Nanobody design against a viral Bacterial Ig-like domain-containing protein

Target sequence: MSAIINHAVASGKVGRGQAIQVNGKFDGLAQPHLVTLSLDGKVVEQIYTDQQGYFKAELDSKGLSVGAHTVSYFLEENTEAGQEHTGDIKVRVTK

Starting nanobody, numbered sequentially along the chain: DVQLQASGGGSVQAGGSLRLSCVASQNIVDLWLVGWYRQVPGSQRERVALISPLGTDYAGSVEGRFTISRDNAKNSIYLQMNNLKPEDSAVYYCRAIRSRSYWGQGTQVTVSS

Computed backbone of the complex, before any changes:
Amino acid sequence: MSAIINHAVASGKVGRGQAIQVNGKFDGLAQPHLVTLSLDGKVVEQIYTDQQGYFKAELDSKGLSVGAHTVSYFLEENTEAGQEHTGDIKVRVTK
Amino acid sequence: DVQLQASGGGSVQAGGSLRLSCVASQNIVDLWLVGWYRQVPGSQRERVALISPLGTDYAGSVEGRFTISRDNAKNSIYLQMNNLKPEDSAVYYCRAIRSRSYWGQGTQVTVSS
């Protein structure tokens, strides 16, 4: 296994009620892996990457307050804790 | 930071049952990805069971025998382990995940034939 490079982006700004678009890629994966997405610490989505390591999700912003929020992602390549990939992405909800 | 305190380990004969507990210092067990991992000396730590608002996930080797659950009022998660086998012997760690991992200190489970 070579190095895995996590590239994840989300909408920088969304109006309340608009979907937060999350796109990412985990380089070096040999097969699809489960990605867990959280919004402000609450798990809201679990999806698999494709075979090239891409994933795409739309997160509901309805009910979020105006202001700053955090999308977090987590992927574990195997059952062992030493191979986790995580990160945070800032998102701003506007009126 | 979240602090996790694991307990409930012990010694049992094969076929027996144990229930592990993990108490969190903050009210996160209904929100975060949380669960149990185990480690035998000389091996890497392996995932046993996870729980989140979206559901549960189990390692194949324990499915049908182990049940993860949570009690938000007590800030706790549990692992009910039934039909234990000697190969289940390990230190069991609870884990909570947000943007990084938080680990409990572990509780030893020993299953004798």
């Amino acid at each position: 296994m070579s190095a895995i490079i996590n590239h994840a982006v989300a909408s920088g700004k969304v109006g309340r009620g608009q979907a937060i678009q999350v796109n990412g890629k985990f380089d070096g994966l040999a097969q699809p892996h489960l990605v867990t997405l959280s919004l402000d610490g609450k798990v809201v989505e679990q999806i698999y990457t494709d075979q090239q390591g891409y994933f795409k999700a739309e997160l509901d912003s309805k009910g979020l307050s105006v202001g700053a929020h955090t999308v977090s992602y987590f992927l574990e390549e195997n059952t062992e804790a030493g191979q986790e990939h995580t990160g945070d992405i800032k998102v701003r909800v506007t009126k | 930071d979240v602090q996790l305190q694991a307990s409930g380990g012990g010694s049992v004969q094969a076929g027996g049952s144990l229930r592990l507990s993990c108490v969190a210092s903050q009210n996160i067990v209904d929100l975060w990805l949380v669960g149990w991992y185990r480690q035998v000396p000389g091996s890497q730590r392996e995932r046993v069971a996870l729980i989140s608002p979206l559901g549960t996930d189990y390692a194949g080797s324990v499915e049908g025998r182990f049940t993860i659950s949570r009690d938000n009022a007590k800030n706790s998660i549990y692992l009910q382990m039934n039909n234990l086998k000697p190969e289940d012997s390990a230190v069991y760690y609870c884990r909570a995940i947000r943007s990084r991992s938080y680990w409990g200190q572990g509780t030893q489970v020993t299953v004798s034939s």

Every structure and binding outcome here comes from a computed model of the interface, not from measurement.

1. p.Ile97Trp + p.Arg98Asn, both in CDR3, is predicted to strengthen binding greatly over the starting design and becomes the incumbent. Ile97 rests only on target Phe74, whereas the larger tryptophan ring also covers Thr36, Ser38, Ser72 and Tyr73. Asn98 keeps the arginine's contact with target Gly41 and adds a backbone hydrogen bond to Ser38. Wider coverage of these strands plausibly helps, though the replacements are not tested apart.

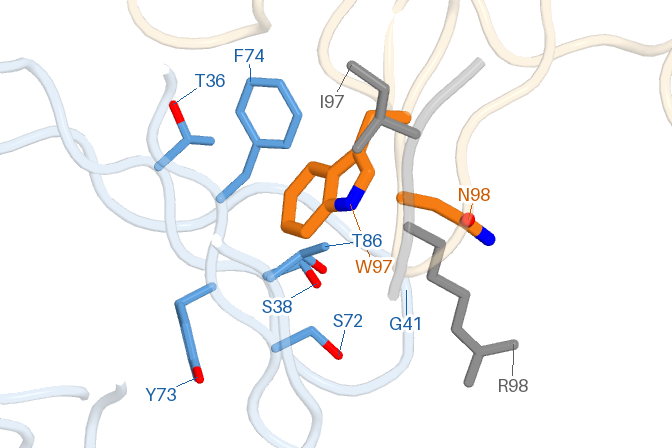
p.Ile97Trp + p.Arg98Asn beside target Thr36, Ser38, Gly41 and Phe74, with old side chains gray, new ones orange and target residues blue. Dashes in these pictures mark polar contacts in a single prediction; a bond that most other predictions lack is treated as absent in the text.

2. p.Arg95Lys + p.Ser101Pro is predicted to impair binding, and the incumbent stays. In CDR3, Lys95 preserves the arginine's salt bridges to target Glu76 and Glu84 but loses its contact with Phe74. Position 101 only grazes Glu84 either way. The lost packing may be the cost, or proline may constrain the loop unfavorably.

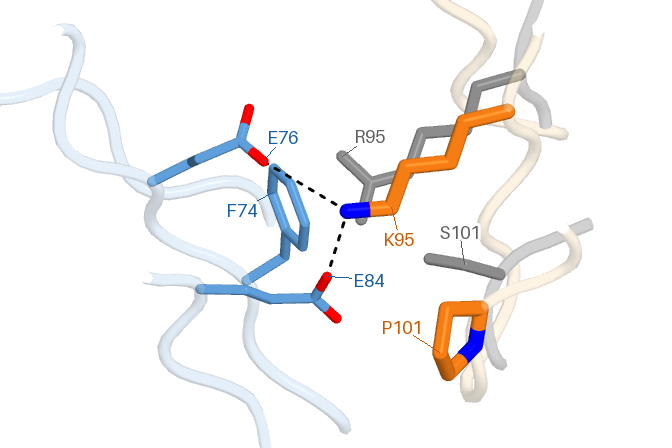
p.Arg95Lys + p.Ser101Pro with target Phe74, Glu76 and Glu84.

3. With p.Leu54Tyr + p.Trp97Ile, predicted binding weakens sharply, so neither replacement is kept. The incumbent's Leu54, in CDR2, lies against target Glu45 and Gln46, while Trp97 spans the patch around Phe74. The variant has no reliable modelled placement, leaving no new contacts to explain the result.

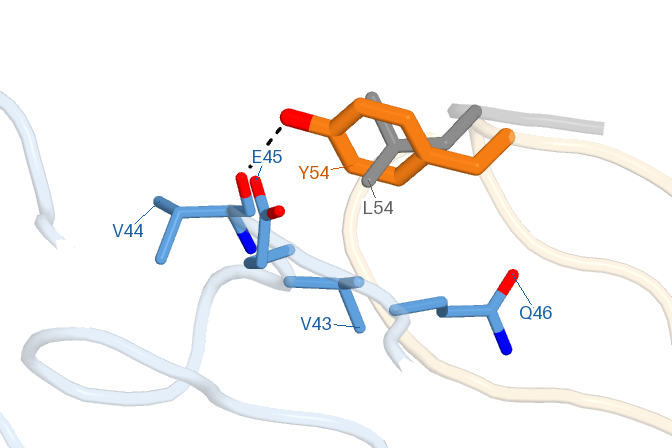
p.Leu54Tyr with target Val43, Val44, Glu45 and Gln46.

4. p.Leu31Lys + p.Trp97Ile is predicted to weaken binding and is dropped. Lys31, in CDR1, retains the backbone-to-backbone hydrogen bond with target Val43 and adds contact with Lys42, bringing like charges close. Ile97 again reaches only Phe74. The hydrogen bonds from binder Ser52 to target Gln46 and from binder Asp57 to target Tyr48, which arrived in variant 1, also disappear, suggesting that the tryptophan helps seat CDR2.

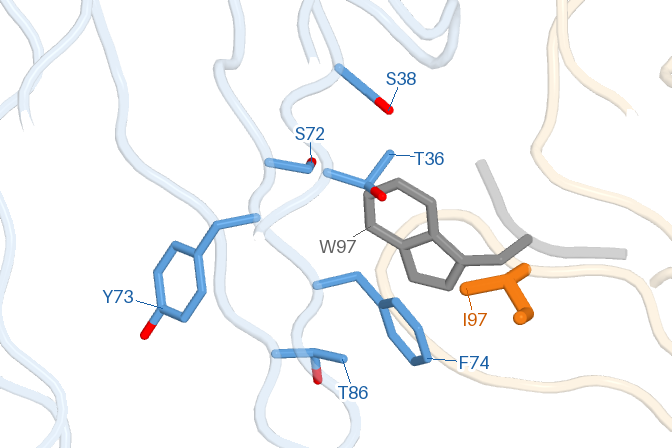
p.Trp97Ile with target Thr36, Ser38, Ser72, Tyr73 and Phe74.

5. p.Ser52Thr + p.Ser99Gly is predicted to impair binding, leaving the incumbent in place. Thr52 keeps the serine's hydrogen bond to target Gln46 and adds packing against Val43 and Gln46, while position 99 stays at the fringe of the interface. However, binder Asp57 loses its bond to target Tyr48, and Trp97 leaves target Thr36. The extra methyl group may nudge the binder, or glycine may loosen CDR3.

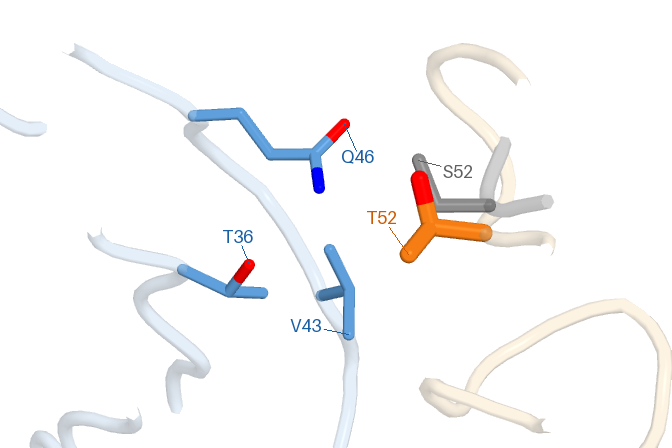
p.Ser52Thr with target Thr36, Val43 and Gln46.

6. A large loss of binding is predicted for p.Ser52Asp + p.Leu54Arg, which is discarded. Charged side chains replace the serine bonded to target Gln46 and the leucine resting on Glu45 and Gln46. Burying charge by this partly nonpolar strand could be costly, but the model gives no dependable complex in which to check.

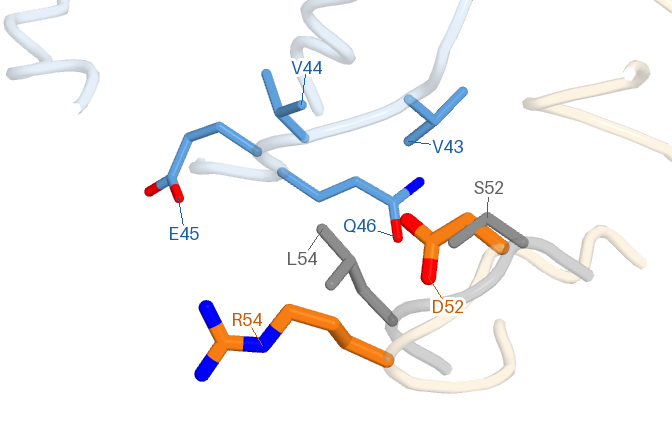
p.Leu54Arg + p.Ser52Asp laid onto the earlier design's pose, with target Val43, Val44, Glu45 and Gln46.

7. p.Leu31Asn + p.Leu50Met + p.Leu54Phe is predicted to improve binding and takes over as the incumbent. Phe54 extends the leucine's reach from target Glu45 and Gln46 to Val43 and Val44, as suits a flat ring lying along a strand. Asn31 keeps the backbone bond to target Val43 and adds contact with Lys42. In CDR2, Met50 has no lasting contact where leucine brushed target Leu34. Hydrogen bonds from binder Trp32 and Asp57 are lost; the added packing may outweigh them, but no single replacement can be credited.

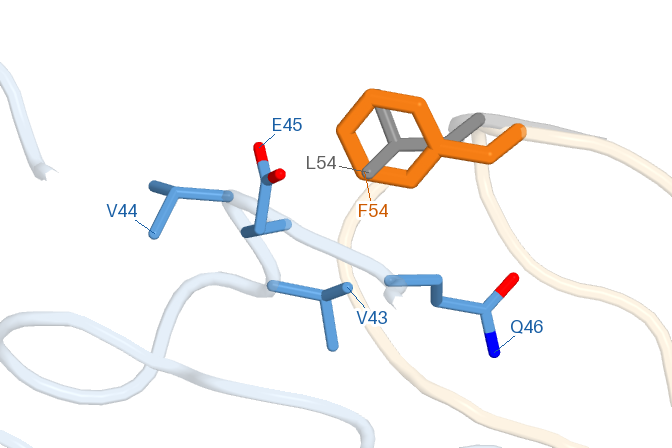
p.Leu54Phe with target Val43, Val44, Glu45 and Gln46.

8. p.Ser52Asn + p.Phe54Leu + p.Ser99Val is predicted to weaken binding severely and is not carried forward. Asn52 still bonds to target Gln46 and now touches Val43, Leu54 gives up Val44, and Val99 meets Asp88, which the serine only skimmed. Binder Trp97 trades target Thr36 for Thr86, and Asn98 loses its bond to target Ser38. Both CDR2 and CDR3 seem disturbed.

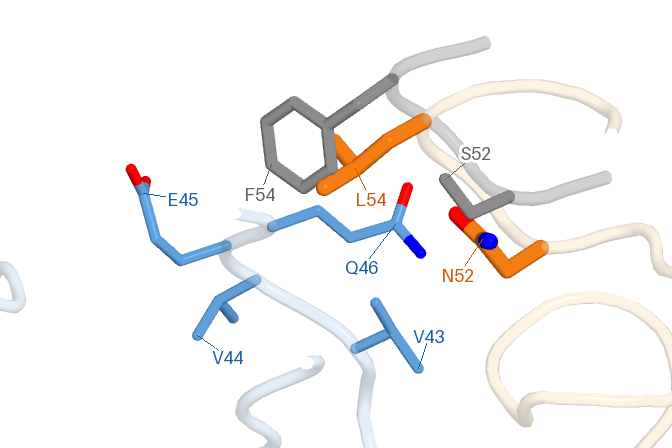
p.Phe54Leu + p.Ser52Asn with target Val43, Val44, Glu45 and Gln46.

9. For p.Phe54Tyr + p.Trp97Phe, the prediction is greatly impaired binding, and the incumbent stands. One replacement adds a hydroxyl to the ring on target Val43 through Gln46; the other shrinks the ring by Phe74. No trustworthy arrangement emerges. As in variant 3, Tyr54 comes with the loss of Trp97, so its own effect is unknown.

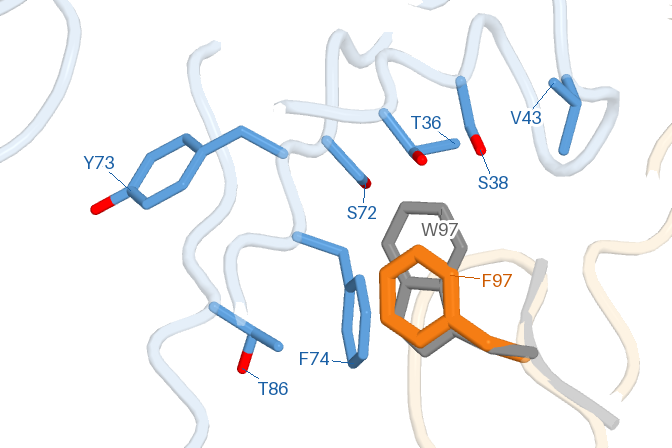
p.Trp97Phe with target Thr36, Ser38, Val43, Ser72, Tyr73, Phe74 and Thr86.

10. p.Asn31Lys + p.Ser52Thr is predicted to impair binding heavily and is set aside. It alters the residues bonded to target Val43 and Gln46, and the model cannot place the variant with confidence, even with Trp97 present. Repulsion from target Lys42 and crowding near Gln46 are possible causes, consistent with variants 4 and 5.

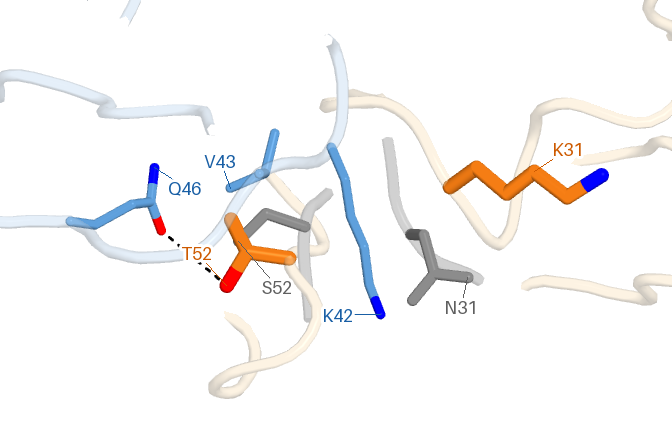
p.Asn31Lys + p.Ser52Thr with target Lys42, Val43 and Gln46.

11. Predicted binding weakens greatly with p.Asn31Lys + p.Phe54Leu + p.Trp97Ile, so the incumbent remains. Lys31 and Leu54 touch the same target residues as their predecessors, but Ile97 retreats to Phe74 alone. Binder Asn98 lets go of target Ser38 and Gly41, and Ser52 loses its bond to target Gln46. The echo of variant 4 points toward the missing tryptophan.

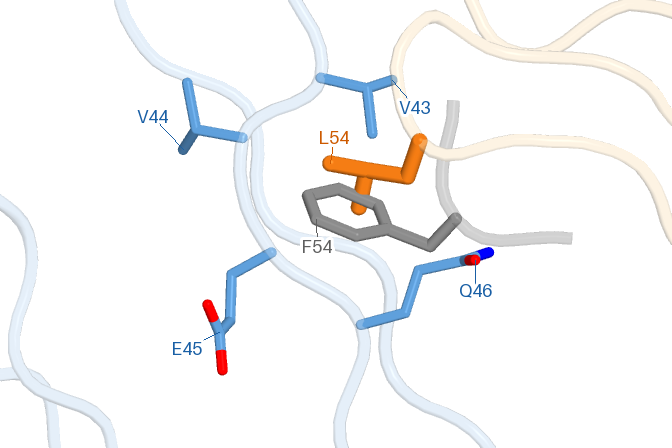
p.Phe54Leu with target Val43, Val44, Glu45 and Gln46.

12. p.Trp32Tyr + p.Arg95Leu is predicted to strengthen binding and is the new incumbent. Position 32, in CDR1, is marginal to the interface before and after. Leu95 keeps the contact with target Phe74 but gives up the salt bridges to Glu76 and Glu84. In the binder's framework, Tyr37 leaves target Glu76, while Gln44 and Glu46 meet target Asn78 and Arg45 forms a backbone-to-backbone bond with Thr79. Read with variant 2, this suggests that nonpolar contact with Phe74 matters more than charge at position 95.

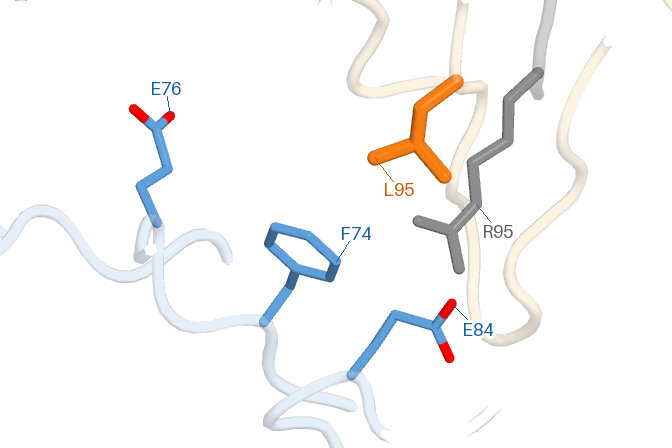
p.Arg95Leu with target Phe74, Glu76 and Glu84.

13. p.Leu95Asn + p.Trp97Phe is predicted to weaken binding drastically and is rejected. Both original residues lie on target Phe74, and the incumbent's Trp97 also reaches Val43 and hydrogen-bonds to Thr86. Asparagine is more polar than leucine, and phenylalanine lacks tryptophan's ring NH. These changes could undermine the patch, though the variant's placement is too uncertain to tell.

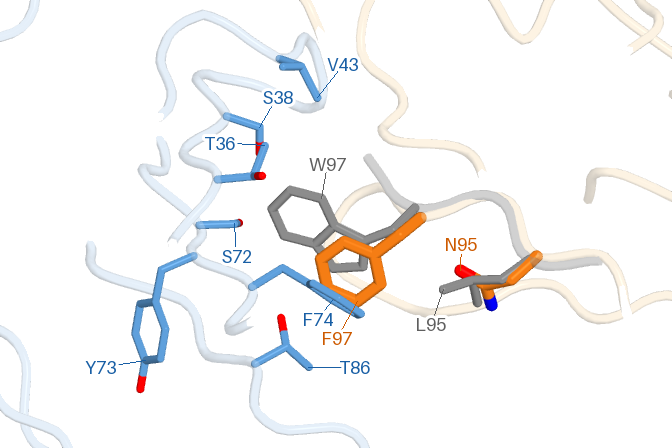
p.Trp97Phe + p.Leu95Asn laid onto the earlier design's pose, with target residues including Thr36, Phe74 and Thr86.

14. p.Tyr32Trp + p.Trp97Ile is predicted to impair binding greatly, and the incumbent holds. No credible complex is modelled. Tyr32 only brushes target Val43, and earlier incumbents tolerate Trp32, so removing the broad contact of Trp97 is the likelier cause.

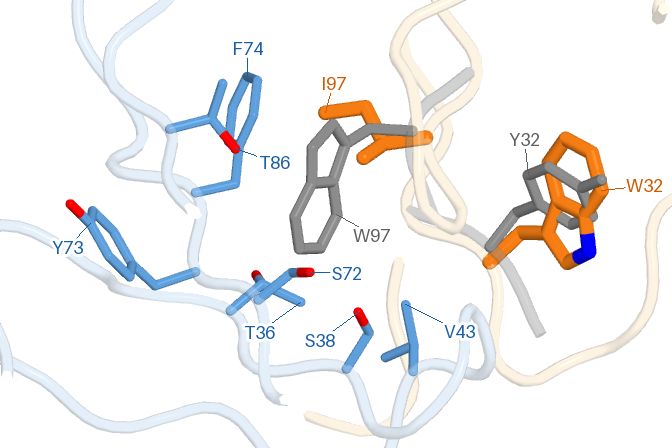
p.Trp97Ile + p.Tyr32Trp laid onto the earlier design's pose, with target residues including Ser38, Val43 and Phe74.

15. Much weaker binding is predicted for p.Met50Ser + p.Ser52Val + p.Phe54Met, and none is adopted. Met50 rests on target Glu76 in this incumbent, but the shorter serine scarcely reaches it. Val52 touches target Val43 and Gln46 yet has no hydroxyl to keep the hydrogen bond, and Met54 loses Gln46. Binder Glu46 and Arg47 also release target Asn78. Contacts gained elsewhere apparently do not compensate.

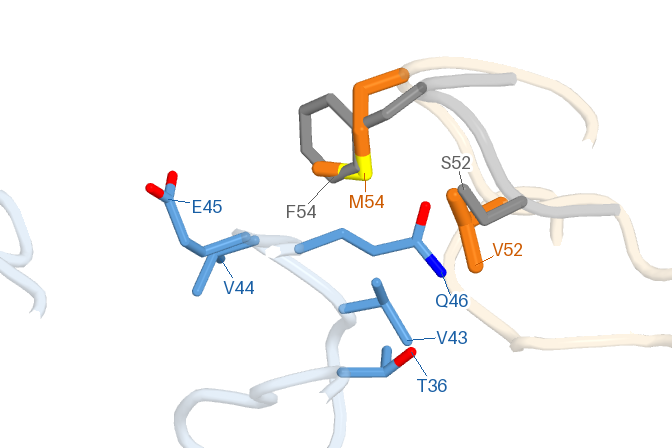
p.Phe54Met + p.Ser52Val with target Thr36, Val43, Val44, Glu45 and Gln46.

16. p.Leu33Arg + p.Trp97Tyr is predicted to weaken binding by a wide margin and is not kept. In CDR1, Leu33 touches target Thr36 and Phe74; arginine keeps Thr36 but leaves Phe74, reaching Gln46 and forming a salt bridge with Glu76. Tyr97 retains target Thr36, Val43 and Phe74 but loses Ser38, Ser72, Tyr73 and the bond to Thr86. The new charge pairing seems a poor trade for that coverage.

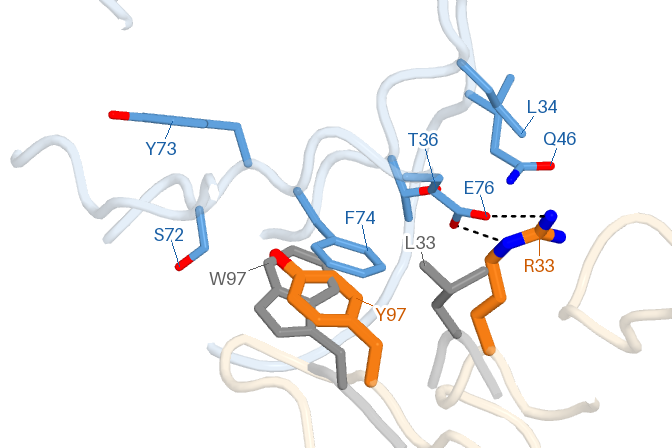
p.Trp97Tyr + p.Leu33Arg with target residues including Thr36, Gln46, Phe74 and Glu76.

The best design overall is variant 12, with a confidently modelled interface and far stronger predicted binding than the start. It carries p.Leu31Asn + p.Trp32Tyr + p.Leu50Met + p.Leu54Phe + p.Arg95Leu + p.Ile97Trp + p.Arg98Asn.

Final sequence: DVQLQASGGGSVQAGGSLRLSCVASQNIVDNYLVGWYRQVPGSQRERVAMISPFGTDYAGSVEGRFTISRDNAKNSIYLQMNNLKPEDSAVYYCLAWNSRSYWGQGTQVTVSS

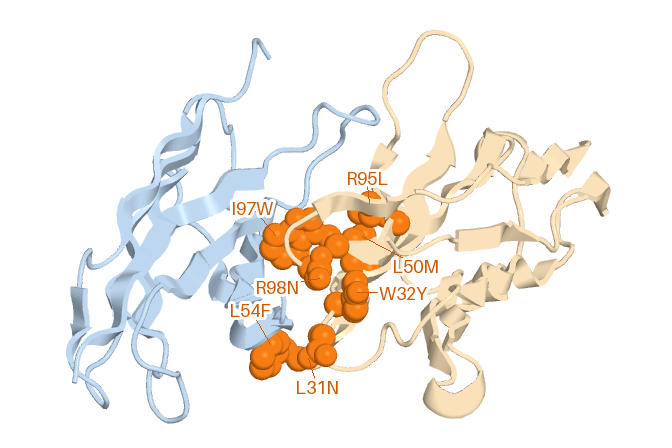
The whole final complex, with the target pale blue, the binder pale orange and side chains that differ from the start as orange spheres.

The predictions favor nonpolar cover around target Phe74, supplied by binder Leu33, Leu95 and especially Trp97, with Asn98 bonding to target Ser38 and Gly41 alongside. Along target Lys42 through Gln46, they favor an uncharged residue at binder position 31 that keeps the backbone bond to Val43, a small hydrogen-bonding serine at 52 and a phenylalanine ring at 54. Binder Met50 meets target Glu76, and framework residues 37, 44 to 47 and 103 hold the loop from Glu76 to Glu84.

The predictions disfavor smaller side chains at binder position 97, lysine at 31, larger or charged residues at 52, and giving up contact with target Phe74 for the sake of salt bridges. Because every variant combines replacements, these preferences are inferred from recurring patterns, with Trp97 the best supported.